# Substitutions in a nanobody against a Spo0E family phosphatase

The starting design was a 118-residue nanobody (VHH) modelled against an aspartyl-phosphate phosphatase of the Spo0E family from an unclassified Synechococcus.

Target sequence: MDKAIREQHEQKINYLLSKRKHIEETSGYRVHPDLKLAYSWISDEIKHLKQKIYEQDHLQYEQKTE

Starting nanobody: QVKLEESGGGLVQAGGSLRLSCAASGRTSSIDAMGWFRQTPGKERELVAAINIRTGRTHYADSVKGRFTISRDNAKSTVYLQMNSLKPEDTAVYYCAAATLARILPYWGPGTQVTVSS

Backbone model:
């Protein structure tokens, strides 16, 4: 994964964090039931993208030390 | 826009099975997740099962784990809810829903009635 793709993942994470914050703010102290599909999917996608960045950083580190 | 259409609802005896289908049409490439909700009169609508369209990862409400299975077809425009070991408390209107990045509220189907008799 090159540097440009990593930056695209980071930008998407930031956008998804903004969307999730908006759901939290419009829902008060609990997520409205009708928004739970979007909330769950956004949370899963953030986790997925963070894992992809971690794996790319780990691979680059291993290649450097060899 | 996205349009959703459920089928497969009906009347079934307790312990029986039903399979719900939800066909998506329109801008289906924008759909990131789909799920099934259910609602009984006087209660809040609840998320029953969800699937990430891209990865296939699933999520279930505790009340249906081990009994219900959400799946998708190879075309990724249709999702299914296989409902086994049905109980009278599963009686509800079941709604298909689709989530996109563009909006917070999901797209909804019109709903299909599932009635489980004792």
């Amino acid at each position: 994964m090159d540097k440009a793709i990593r930056e695209q993942h980071e930008q998407k994470i930031n956008y998804l964090l903004s969307k999730r914050k908006h759901i939290e703010e419009t829902s008060g102290y609990r997520v409205h039931p009708d928004l739970k599909l979007a909330y769950s999917w956004i949370s899963d996608e953030i986790k997925h993208l963070k894992q992809k960045i971690y794996e790319q950083d780990h691979l680059q580190y291993e290649q450097k030390t060899e | 826009q996205v349009k959703l259409e459920e089928s497969g609802g009906g009347l079934v005896q307790a312990g029986g099975s039903l399979r719900l289908s939800c066909a998506a049409s329109g801008r289906t490439s924008s759909i990131d997740a789909m799920g099934w909700f259910r609602q009984t009169p006087g209660k809040e609508r609840e998320l029953v099962a969800a699937i990430n369209i891209r990865t296939g990862r699933t999520h279930y409400a505790d009340s249906v784990k081990g009994r219900f299975t959400i799946s998708r077809d190879n075309a990724k425009s249709t999702v299914y809810l296989q409902m086994n070991s049905l109980k009278p408390e599963d009686t509800a209107v079941y709604y298909c829903a689709a989530a996109t990045l563009a909006r917070i509220l999901p797209y909804w189907g019109p709903g299909t009635q599932v009635t489980v008799s004792s």

Nothing was measured in the lab, so every structure and effect here was a computed prediction. Numbering runs sequentially along each chain and follows no antibody scheme.

The nanobody sat on a mostly helical surface. Its D32 and A33 (CDR1), N52 (CDR2) and L101 (CDR3) gathered around target W41. Elsewhere in CDR3, A99 lay against target L37 and A38, while I104 and L105 met target L35. The framework also took part: F37 and L47 touched target L37, and E44 and R45 formed salt bridges with target R30 and D34, respectively.

## L to Q at position 101 and I to M at position 104

Predicted affinity stayed about level, and the start remained the running best. Binder Q101 kept target W41 but traded packing against Y15 for hydrogen bonds to K12 and K19. Binder M104 kept target I23, lost H22 and L35, and reached K19. The polar gains may have offset the lost packing.

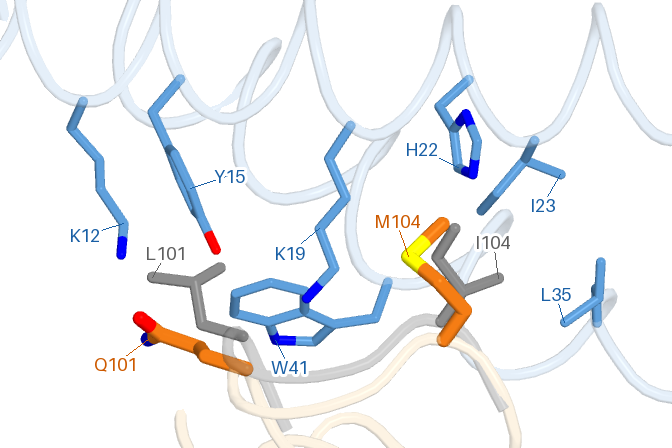
L to Q at 101 and I to M at 104 near target K12, K19, I23 and W41, with old side chains gray, new ones orange and target residues blue. In every panel, a dashed line is a polar contact in that particular model; the text goes by what most predictions agree on, which may be fewer bonds.

## A to K at position 33 and R to Y at position 57

This variant was expected to be a weaker binder. Binder A33 had rested on target W41, while R57 only grazed target D44. No reliable pose emerged. A long, charged lysine may fit poorly beside the tryptophan, but the tyrosine could also have contributed.

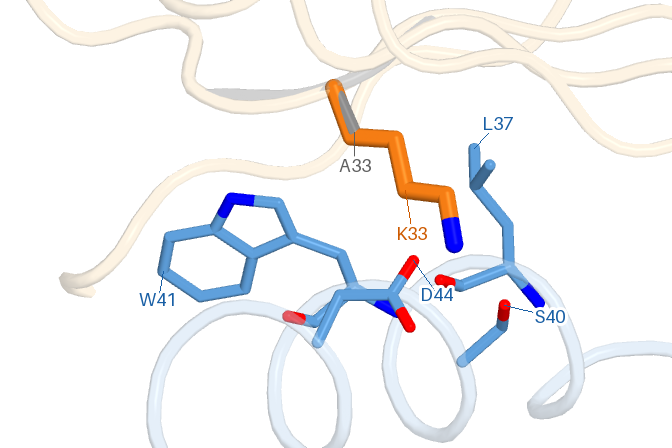
A to K at 33, overlaid on the earlier pose, with target L37, S40, W41 and D44.

## A to V at position 99

Predicted affinity increased, making this the running best. Like alanine, valine touched target L37 and A38, and binder I104 now reached A38 too. The two extra methyl groups probably filled spare room on this hydrophobic patch.

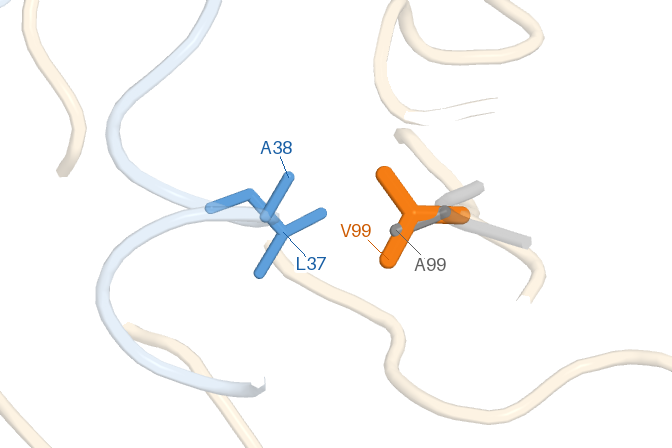
A to V at 99 beside target L37 and A38.

## A to L at position 97

A large decrease in predicted affinity followed. Binder A97, at the base of CDR3, had only brushed target L37. The variant could not be placed with confidence, so crowding by leucine was only a plausible explanation.

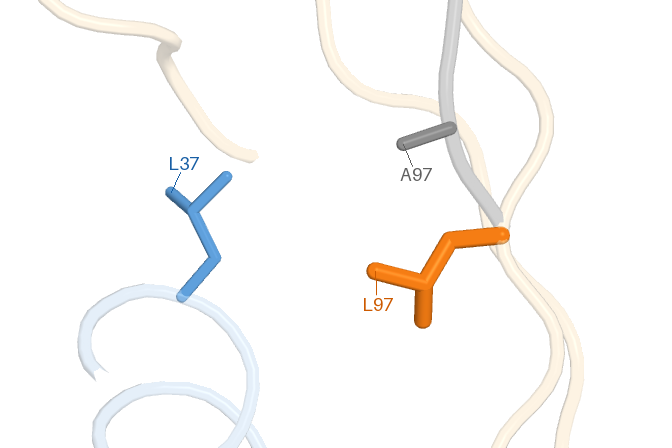
A to L at 97 with target L37.

## V to P at position 99

The proline variant was expected to be a much weaker binder. Valine had packed against target L37 and A38, whereas proline gave no dependable pose. Proline restricts the backbone and lacks an amide hydrogen, which may have distorted CDR3.

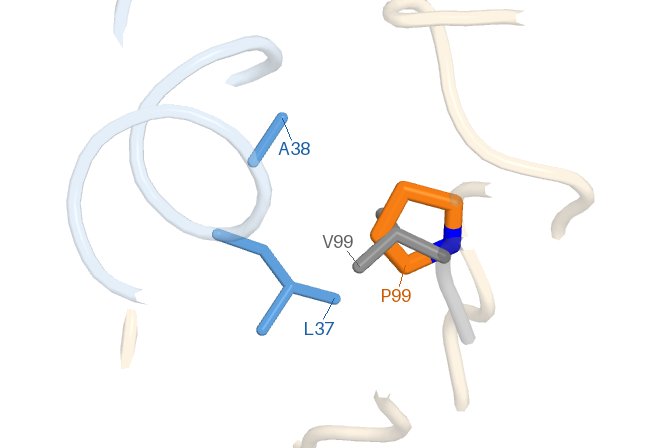
V to P at 99 with target L37 and A38.

## D to N at position 32 and V to L at position 99

Together these decreased predicted affinity. Binder N32 stayed against target W41 and made a backbone hydrogen bond to it, while L99 added W41 to valine's contacts. However, binder T55, L101 and I104 lost target H48, Y15 and A38, respectively. Leucine may have displaced its neighbours, though neither substitution was tested alone.

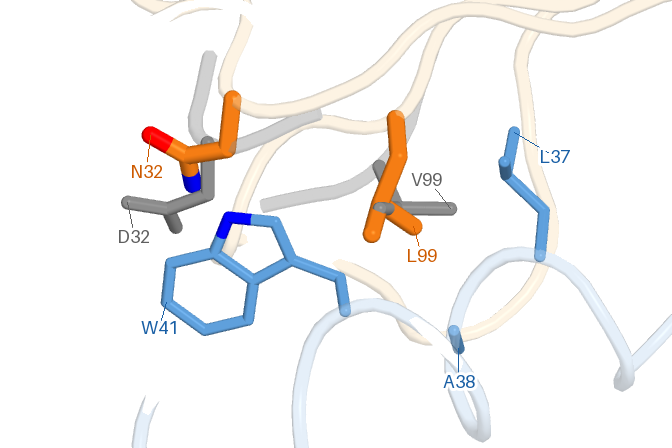
D to N at 32 and V to L at 99 with target L37, A38 and W41.

## A to L at position 33

Predicted affinity fell sharply. Alanine had sat directly against target W41, and the leucine variant had no trustworthy pose. Taken with the earlier lysine variant, this suggested too little room for a long side chain, whether charged or hydrophobic.

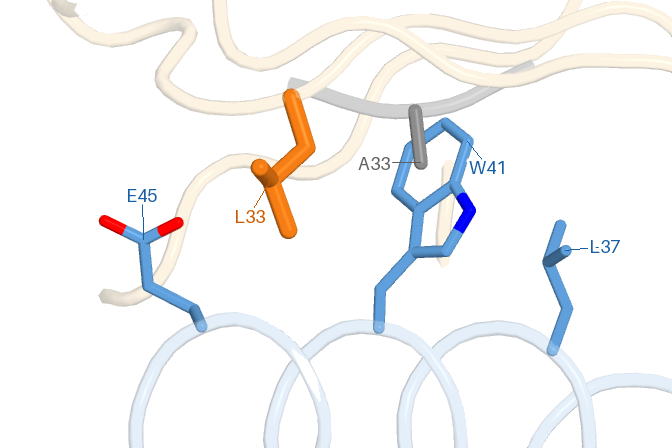
A to L at 33 near target L37, W41 and E45.

## R to E at position 54

Reversing this CDR2 charge left predicted affinity essentially unchanged, and it was not kept. Arginine had formed a salt bridge with target E45 but sat near the positive K12. Glutamate escaped that repulsion only to approach the negative E45, so neither charge seemed ideal.

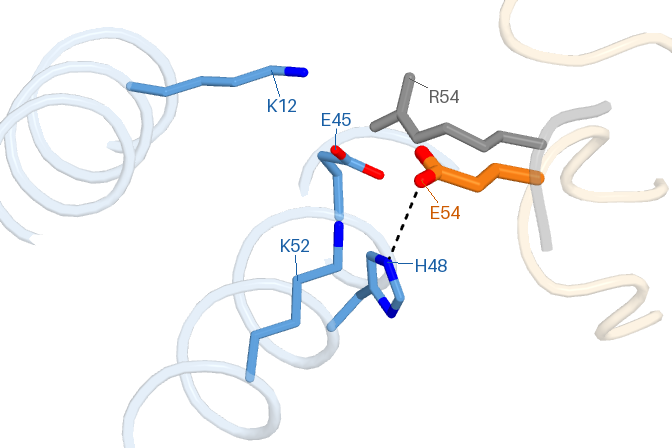
R to E at 54 among target K12, E45, H48 and K52.

## D to Y at position 32 and A to L at position 98

This pair was expected to bind far more weakly. Binder D32 had lain against target W41, and A98 had marginal contact with target L37. Both substitutions added bulk, but without a credible pose neither could be singled out.

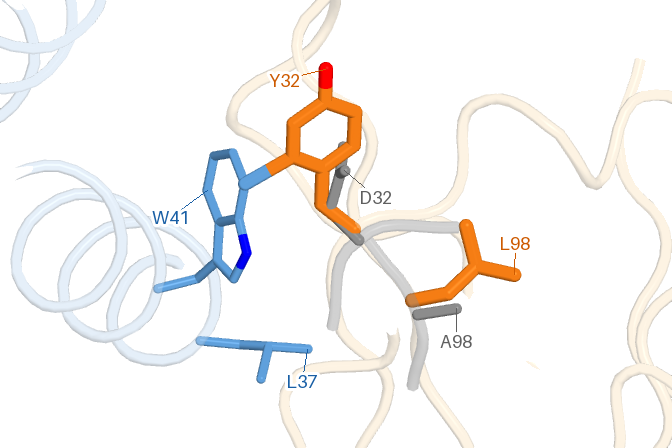
D to Y at 32 and A to L at 98 with target L37 and W41.

## D to G at position 32

Predicted affinity held steady, leaving the running best in place. Glycine made a backbone hydrogen bond to target W41 instead of packing against it. Binder V99 gained contact with that tryptophan as N52 lost it, and R54 replaced T55 against target H48. The aspartate side chain appeared dispensable.

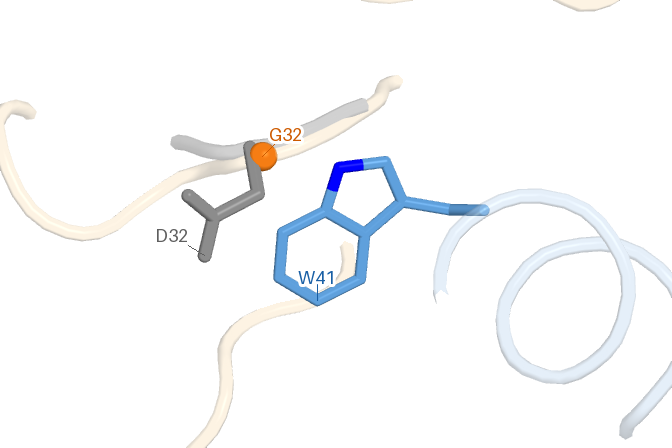
D to G at 32 beside target W41.

## I to L at position 104 and L to G at position 105

This variant was expected to be a stronger binder, and both substitutions joined V99 in the running best. Binder I104 had touched target I23, L35 and A38, whereas L104 reached K19, A38, W41 and I42. Binder G105 gave up most of the contact with target L35. Elsewhere, binder F37 gained target D34, N52 lost target W41, and R54 lost both its charge interactions.

Glycine's flexibility may have let the leucine settle on the hydrophobic surface beside the tryptophan, but the gain could only be credited to the pair.

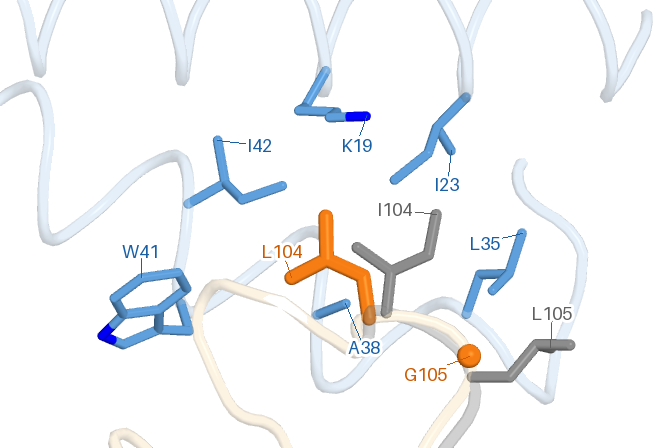
I to L at 104 and L to G at 105 with target K19, I23, L35, A38, W41 and I42.

## G to F at position 35

Predicted affinity decreased steeply. Binder G35 had just skimmed target L37, and no convincing pose was found with phenylalanine. The absence of a side chain may have been what left room for the target leucine.

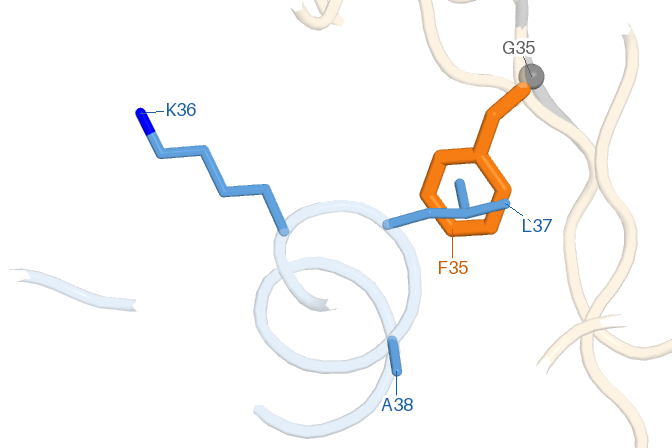
G to F at 35, overlaid on the earlier pose, with target K36, L37 and A38.

## A to S at position 50

There was no appreciable change in predicted affinity, and alanine stayed. Serine kept a faint contact with target L37 and added one with S40, while binder R54 regained its salt bridge to target E45. A small hydroxyl seemed to be tolerated here.

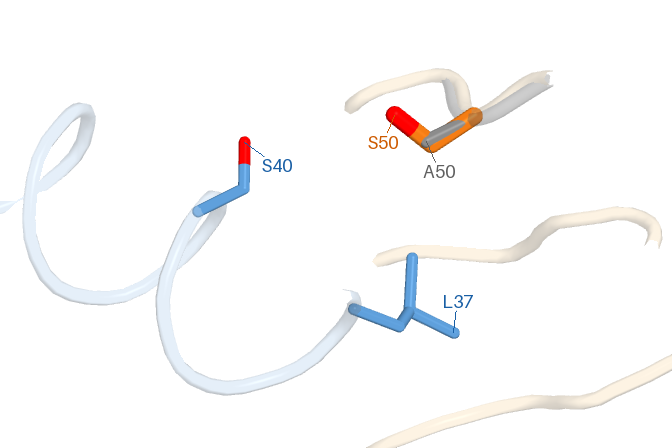
A to S at 50 near target L37 and S40.

## H to T at position 59

This variant was expected to bind about as well as the running best and was not carried forward. Histidine's hydrogen bond to target D44 gave way to slight contact with S40. Binder R57 gained a salt bridge to that aspartate, perhaps compensating.

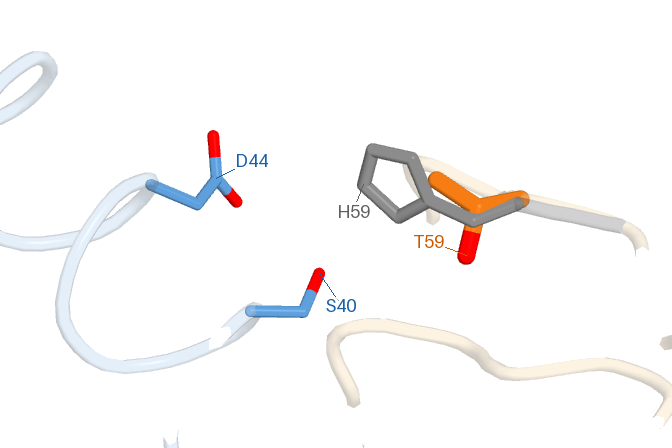
H to T at 59 with target S40 and D44.

## P to F at position 106

The result was a much lower predicted affinity. Binder P106 had scarcely touched target D34, and the variant's placement was uncertain, so contacts explained little. Proline may have supported the shape of CDR3, or the aromatic ring may not have fitted.

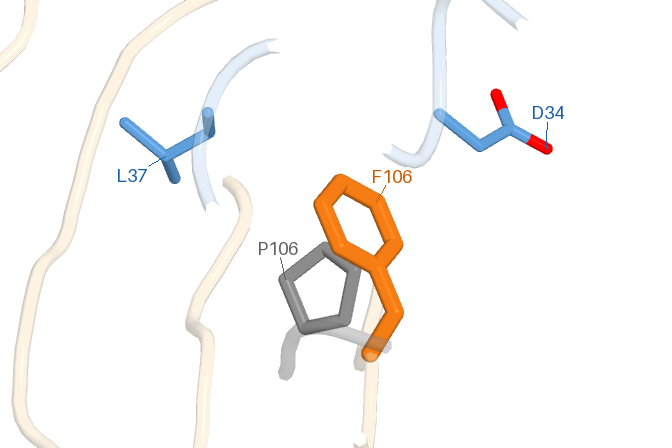
P to F at 106 near target D34 and L37.

## T to P at position 55

Predicted affinity rose, and P55 entered the running best. Neither residue made steady contact with the target. However, binder N52 regained target W41 and hydrogen-bonded to target D44, while binder H59 added a hydrogen bond to target S40. Proline may have acted indirectly by holding CDR2 in a suitable shape.

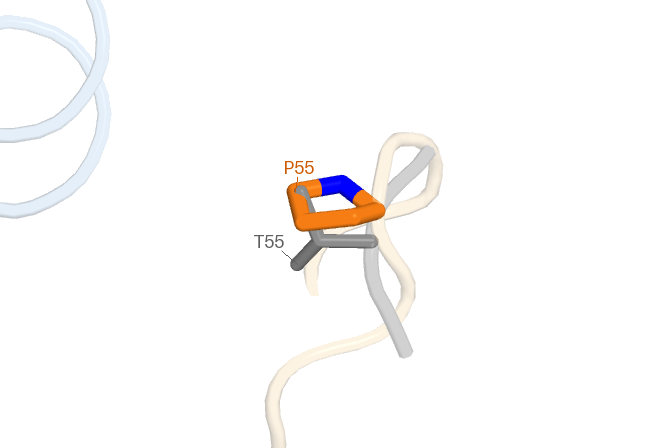
T to P at 55, with no target residue close enough to be drawn.

## G to E at position 35 and A to W at position 50

A far weaker binder was predicted. Both small binder residues had lightly touched target L37, and their replacements yielded no reliable pose. A buried charge, a bulky ring or both could have been responsible.

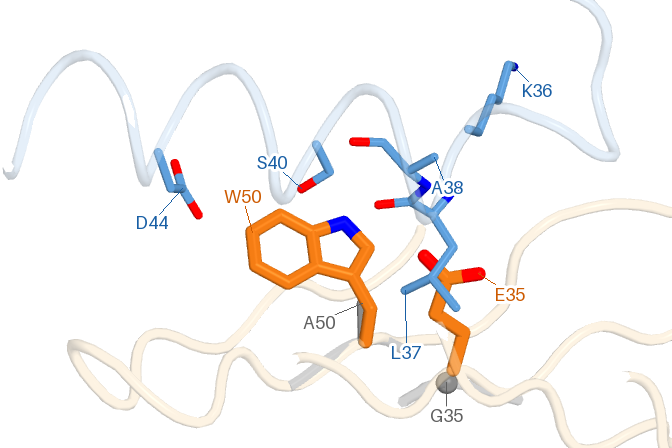
G to E at 35 and A to W at 50, overlaid on the earlier pose, with target K36, L37, S40 and D44.

## The final design

The overall best carried A to V at position 99, I to L at position 104, L to G at position 105 and T to P at position 55. It was expected to be a much stronger binder than the start, although confidence in its modelled interface was only moderate.

Final nanobody: QVKLEESGGGLVQAGGSLRLSCAASGRTSSIDAMGWFRQTPGKERELVAAINIRPGRTHYADSVKGRFTISRDNAKSTVYLQMNSLKPEDTAVYYCAAVTLARLGPYWGPGTQVTVSS

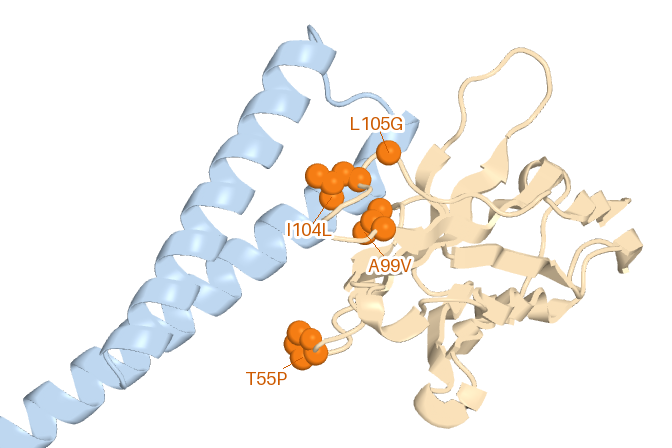
The final complex, with the target pale blue, the binder pale orange and side chains that differ from the start as orange spheres.

## What this target wants from a binder

The predictions favored closely fitted hydrophobic packing on target L37, A38, W41 and I42. In the binder, that meant valine at 99 and leucine at 104 paired with glycine at 105, alongside the original A33, F37, L47 and L101.

Polar contacts bordered this patch. Binder E44 and R45 paired with target R30 and D34, while binder N52, R57 and H59 engaged target D44, possibly helped by proline at 55. The single substitutions at binder positions 32, 54 and 59 made little predicted difference.

The predictions also favored keeping binder positions 33, 35 and 97 small, and probably 50 and 98, where bulky residues were tested only in pairs. They argued against proline at 99, phenylalanine at 106 and, less certainly, leucine at 99. A light contact with target L37 was a poor sign of room for a large side chain.